# Fitting a nanobody to a Serratia monooxygenase

How can one binder satisfy both oily and charged side chains? This site on the antibiotic biosynthesis monooxygenase from Serratia mixes aromatic and aliphatic residues with acids and arginines. Nonpolar groups benefit from burial, whereas charges removed from water need new partners.

Target sequence: MFIAIYQFSVKPGHEHAFRQAWLALTQGIYLQRGSLGSRLHRDMGGQFIGYAQWPSRVAWESAGDIQLDERYRQARERMRATLLADKTLFEMEVTDDYLQIRPFD

Starting nanobody (VHH): EVQLVESGGGLVQPGGSLRLSCAASGFTLSDGYNSWVRQAPGKGLEWIGRINDDGTTAYNPSLKSLVTISRDNSKNTLYLQMNSLRAEDTATYYCATRGALSFVDDGKSYWGQGTTVTVSS

Numbering runs sequentially along each chain, without an antibody scheme. All structures and outcomes here are computed, and none is measured. Each candidate makes swaps in the binder's current lead, initially the starting nanobody.

## 1. A58L

What does a larger aliphatic side chain do in CDR2?

Prediction: A58L ranks better and becomes the current lead. Alanine has no stable contact, while leucine just grazes target E91, too little to explain the gain.

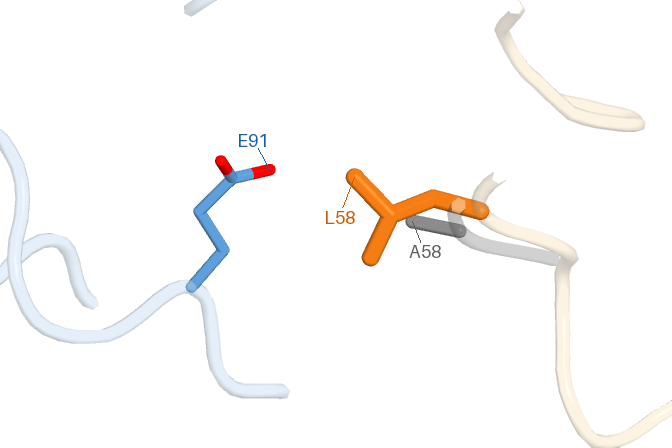
A58L beside target E91, with the old side chain gray, the new one orange and target residues blue. In every panel, a dashed line is a polar contact in that particular model; the description keeps to bonds found in a majority of the models.

## 2. R98N

Can a shorter, neutral amide replace arginine in CDR3?

Prediction: R98N is a predicted loss and is dropped. Asparagine still hydrogen-bonds to the backbone of target E61 but no longer rests against that residue, and binder S35 loses its bond to E61. Poorer coverage of this glutamate may be the cost.

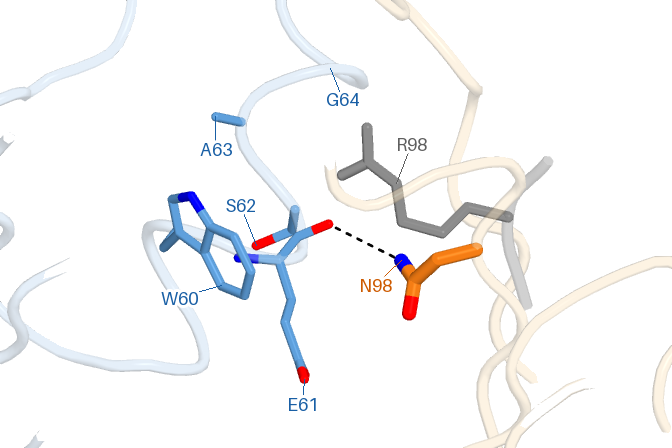
R98N with target residues W60 through G64.

## 3. R50Y/L101R/S102Q

What if CDR2 trades arginine for tyrosine while CDR3 gains arginine and glutamine?

Prediction: R50Y/L101R/S102Q ranks far lower, so the lead stays. No reliable binding pose emerges. In the lead, binder R50 forms salt bridges with target E61 and E91, and binder L101 lies against target W60. Either loss could matter.

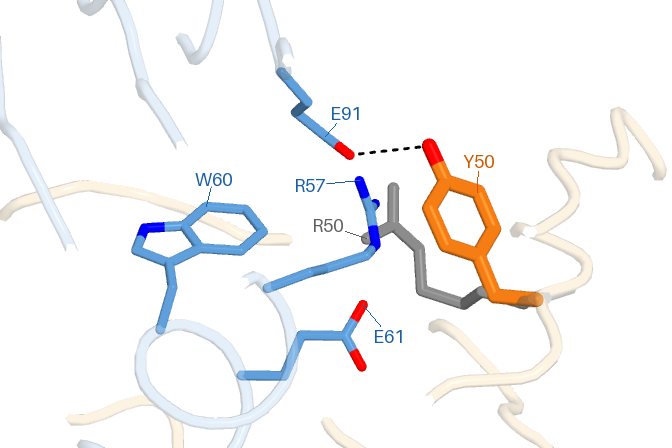
R50Y with target R57, W60, E61 and E91.

## 4. A100S/D105S/S109N

How do three neutral, polar replacements fare in CDR3?

Prediction: A100S/D105S/S109N ranks higher, and all three swaps carry forward. Binder S109 bonded to target D65; N109 bonds to the target's E61 backbone and fits against S62, G64 and D65, while binder W111 gains a bond to D65. Binder S100, like the alanine, makes no lasting contact.

The additions may outweigh losing binder D105's salt bridge to target R80 and binder V104's backbone bond to target D86, though no swap is isolated.

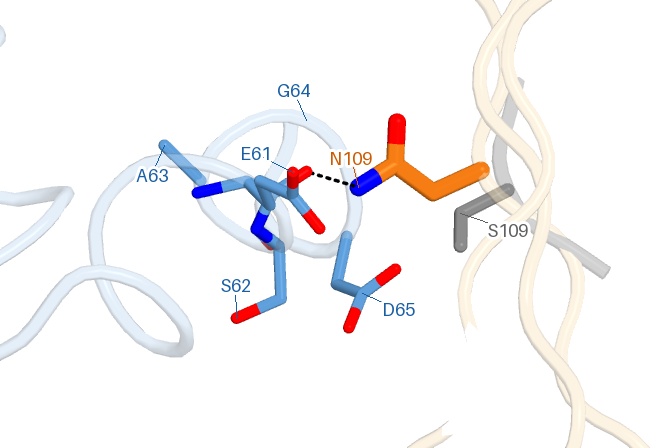
S109N with target residues E61 through D65.

## 5. S105Y

What happens when this CDR3 serine becomes a bulky aromatic?

Prediction: S105Y is expected to be a much weaker binder and is discarded. Serine only brushes target R80. Tyrosine reaches target Y6, but binder R98, V104 and N109 lose hydrogen bonds, suggesting that the ring displaces the loop.

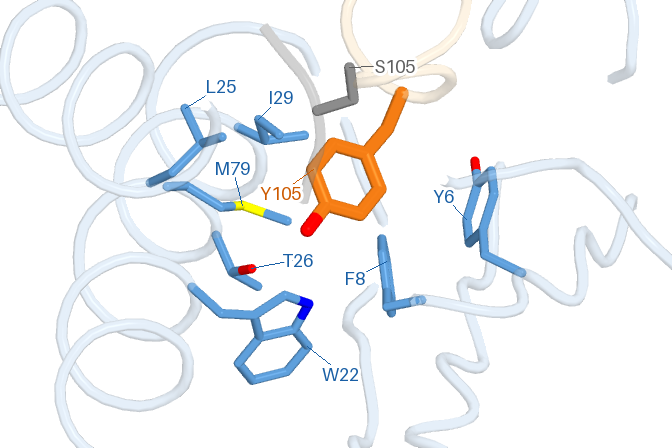
S105Y, with the old binder laid onto the new pose, near target Y6, F8 and W22.

## 6. S35R/F103V/D106S

How does a CDR1 arginine combine with two smaller CDR3 side chains?

Prediction: S35R/F103V/D106S ranks about level, leaving the lead unchanged. Binder F103 touches target Y6, F8, W22, L25, I29 and M79, whereas valine reaches only Y6 and F8. Binder D106's salt bridges to target R33 and R76 also disappear. Binder R35 may compensate by pairing with target E61 and bonding to target S62.

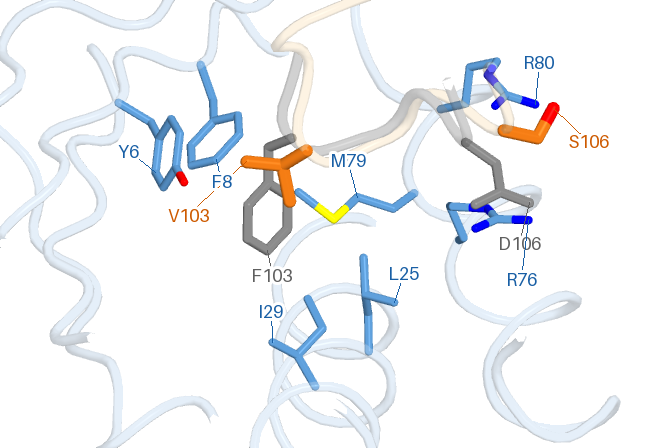
F103V and D106S with target Y6, F8, R76 and R80.

## 7. R98T

Does a small, branched alcohol suit the start of CDR3?

Prediction: R98T brings a large predicted loss and is not kept. Arginine bonds to the backbone of target W60 and E61, while threonine, probably too short, scarcely reaches E61. Binder F103 also loses its backbone bond to target D86.

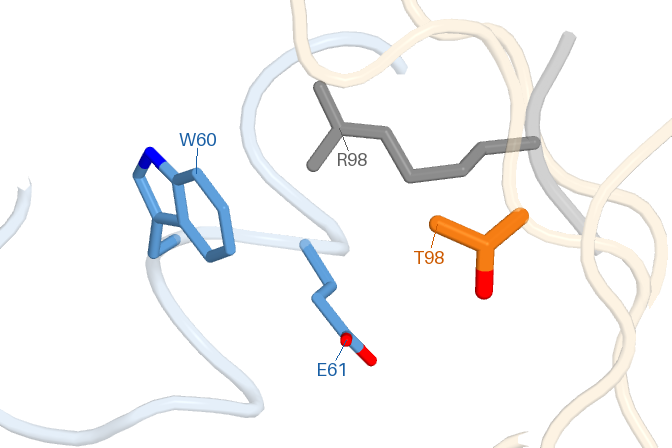
R98T with target W60 and E61.

## 8. F103K

Can lysine stand in for the CDR3 phenylalanine?

Prediction: F103K ranks far worse, and phenylalanine stays. The variant cannot be placed confidently. The ring occupies the target's hydrophobic pocket around F8, W22 and L25, where burying a charge is probably costly.

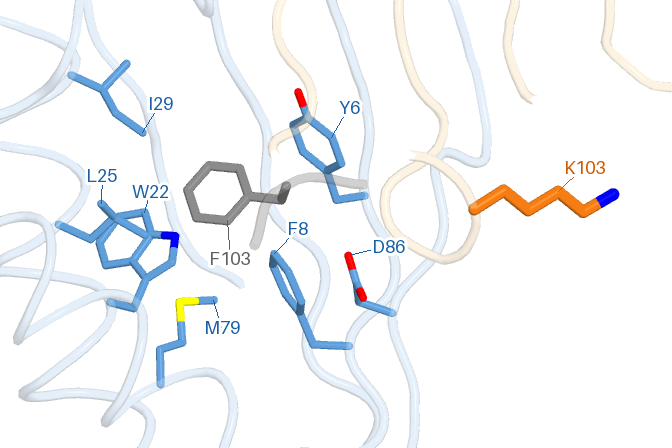
F103K, laid onto the earlier design's pose, among target Y6, F8, W22, L25, I29 and M79.

## 9. R50K/R98V/V104D

What follows from replacing two arginines and adding a CDR3 acid?

Prediction: R50K/R98V/V104D ranks far below the lead and is set aside. Its pose is uncertain. Binder R50 and R98 both engaged target E61, and binder V104 lay against target M79 and L83, unlikely partners for aspartate. The effects cannot be separated.

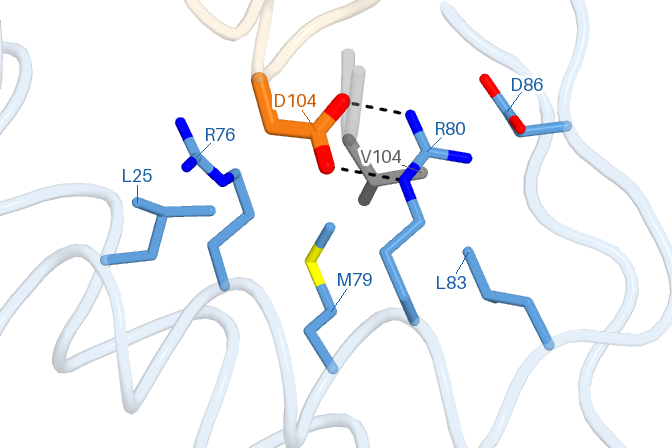
V104D with target M79, R80, L83 and D86.

## 10. N109Q

Does lengthening this CDR3 amide by one carbon matter?

Prediction: N109Q leaves the ranking essentially unchanged, and asparagine stays. Glutamine only skims target E61, S62 and D65, and binder R98 loses its packing against E61. These thinner contacts do not explain the tie.

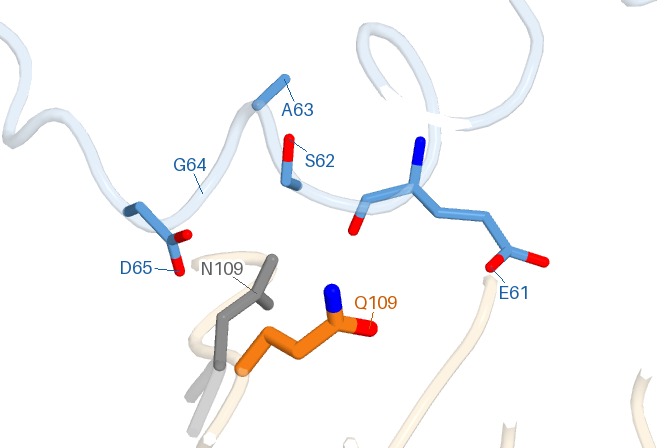
N109Q with target residues E61 through D65.

## 11. S35H/R50K/S102K

How does a histidine in CDR1 fare alongside lysines in CDR2 and CDR3?

Prediction: Much weaker binding is expected from S35H/R50K/S102K, so the lead holds. No dependable pose is found. The replaced binder serines bonded to target E61 and D86, and bulkier residues may not fit there. R50K also appears in candidate 9, but is never tested alone.

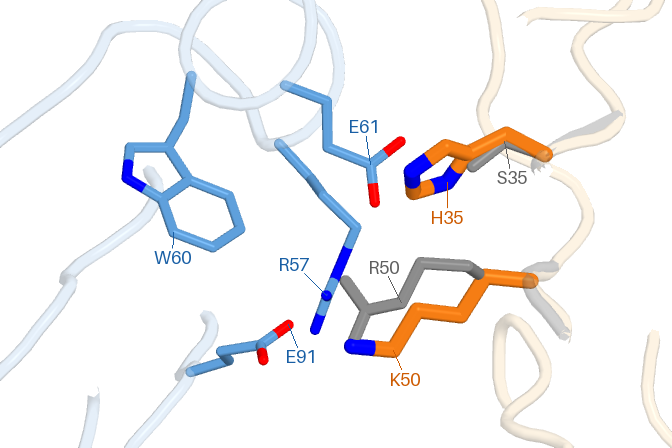
R50K and S35H, laid onto the earlier design's pose, near target R57, E61 and E91.

## 12. L101I/V104N/D106G

What if CDR3 takes an isoleucine, an amide and a flexible glycine?

Prediction: L101I/V104N/D106G ranks much lower and is dropped. Without a trustworthy pose, only the old contacts offer clues: binder L101 and V104 covered nonpolar target residues, and binder D106 paired with target R33 and R76. Disturbing them together may unseat the loop.

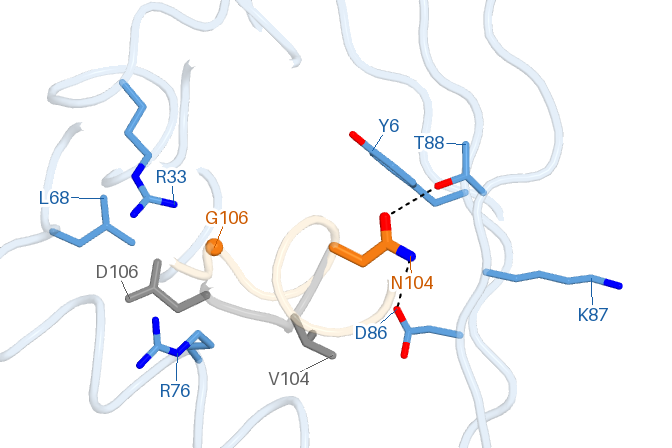
V104N and D106G with target R33, R76 and D86.

## 13. R50H

Can histidine take over from the CDR2 arginine?

Prediction: R50H alone gives a large predicted loss, and arginine stays. The complex has no convincing pose. Histidine, shorter and mostly neutral, probably cannot bridge target E61 and E91. Consistent with this, every candidate lacking binder R50 ranks far worse.

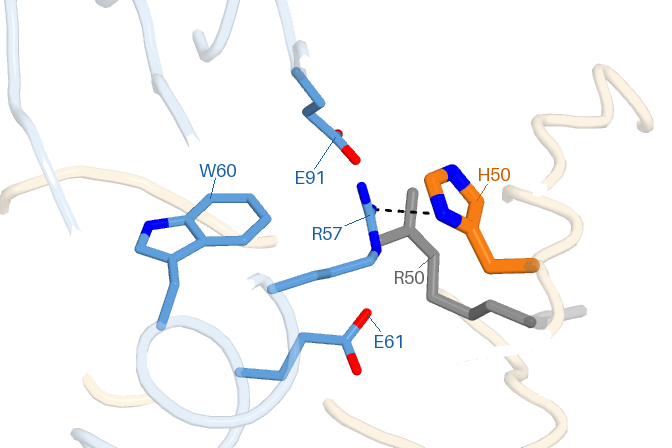
R50H with target R57, W60, E61 and E91.

## 14. R98H

What does the same exchange do in CDR3?

Prediction: R98H roughly ties with the lead and is not adopted. Histidine lies against target E61 and bonds to its backbone and side chain. Binder L101 also gains contact with E61, while binder F103 loses its bond to target D86. Unlike asparagine and threonine, histidine preserves both packing and bonding, which may explain the tolerance.

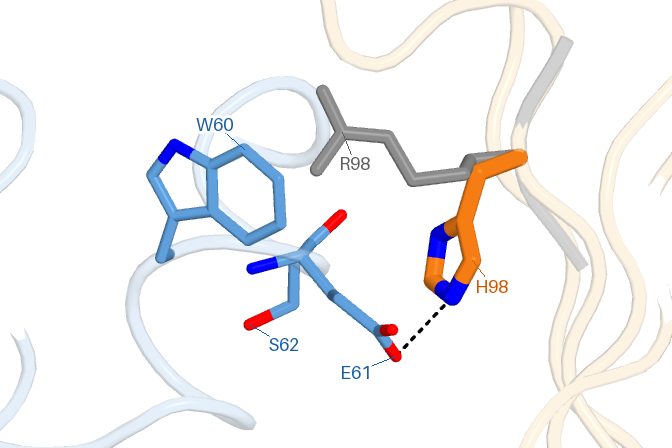
R98H with target W60, E61 and S62.

## 15. G99Y/L101R/N109S

How does CDR3 respond when two residues grow and another shrinks?

Prediction: G99Y/L101R/N109S ranks worse, so the lead stands. Binder Y99, like glycine, finds no steady partner, R101 bonds to the target's W60 and E61 backbone, and S109 gives up asparagine's packing. Target E61 gains a salt bridge from binder R98 but loses hydrogen bonds from binder S35, W47 and R98, apparently a poor trade.

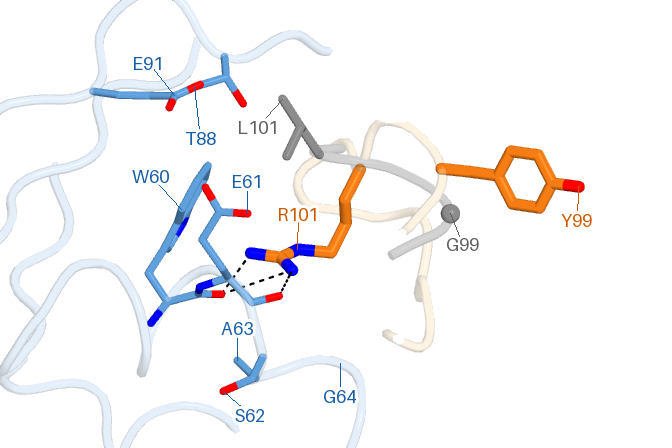
L101R and G99Y with target W60, E61 and T88.

## 16. F103Y

What does adding a hydroxyl to the CDR3 phenylalanine do?

Prediction: F103Y is expected to be a stronger binder and becomes the current lead. Tyrosine keeps the ring's pocket contacts and the backbone bond to target D86, and adds a hydrogen bond to target T26. That partner likely offsets the cost of burying a hydroxyl.

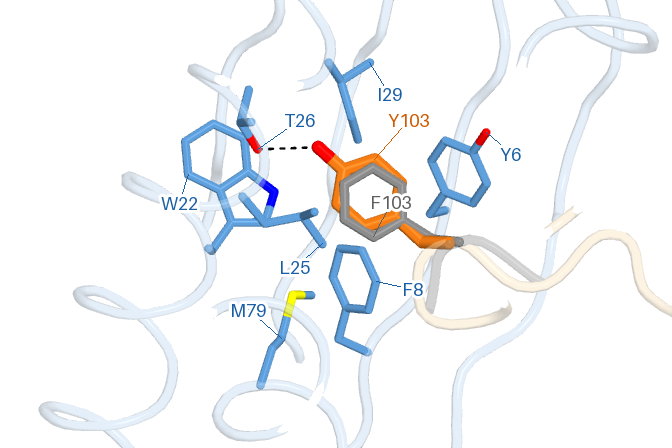
F103Y with target Y6, F8, W22 and T26.

## 17. G99K

What happens when a CDR3 glycine becomes lysine?

Prediction: G99K is a predicted gain and is kept. Neither residue contacts the target steadily, so the effect may be indirect, through loop shape or charge. Binder R98 gains a salt bridge to target E61 and binder V104 settles against target R76, while binder S35 loses its bond to E61.

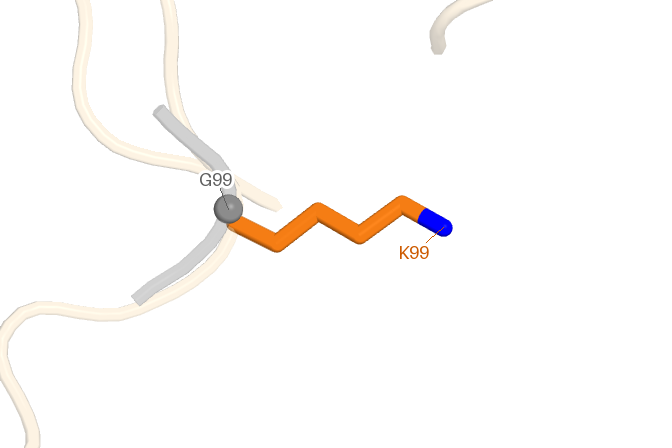
G99K, with no target residue close enough to draw.

## What this target wants

Candidate 17 is the best design overall. It carries A58L/G99K/A100S/F103Y/D105S/S109N, ranks far above the start and has a confidently predicted interface.

Final sequence: EVQLVESGGGLVQPGGSLRLSCAASGFTLSDGYNSWVRQAPGKGLEWIGRINDDGTTLYNPSLKSLVTISRDNSKNTLYLQMNSLRAEDTATYYCATRKSLSYVSDGKNYWGQGTTVTVSS

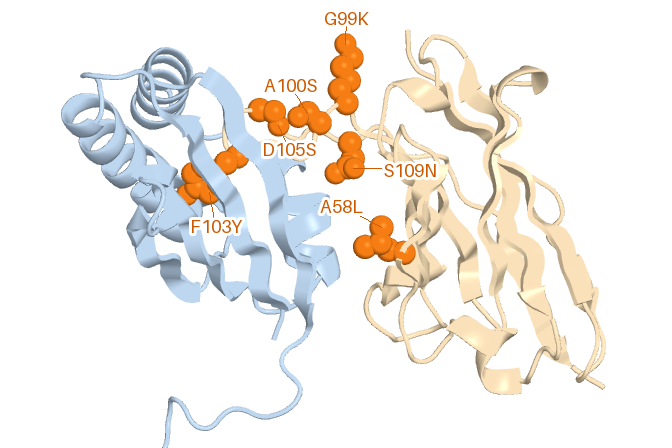
The final complex, with the target pale blue, the binder pale orange and side chains that differ from the start as orange spheres.

The predictions favor tyrosine at binder position 103, filling the hydrophobic pocket and bonding to target T26, with nonpolar V104 beside it against target M79 and L83. They also favor surrounding target E61: binder R50 pairs with it and with target E91, while arginine or histidine at binder position 98 supplies packing and a backbone bond.

Around these anchors, binder L45 and W47 cover target V58 and R57, and binder N109 and W111 bond to target D65, although glutamine does about as well at 109. Binder L58 and K99 are favored despite little direct contact.

The predictions argue against lysine at binder position 103, replacing R50, short side chains at 98 and a bulky ring at 105.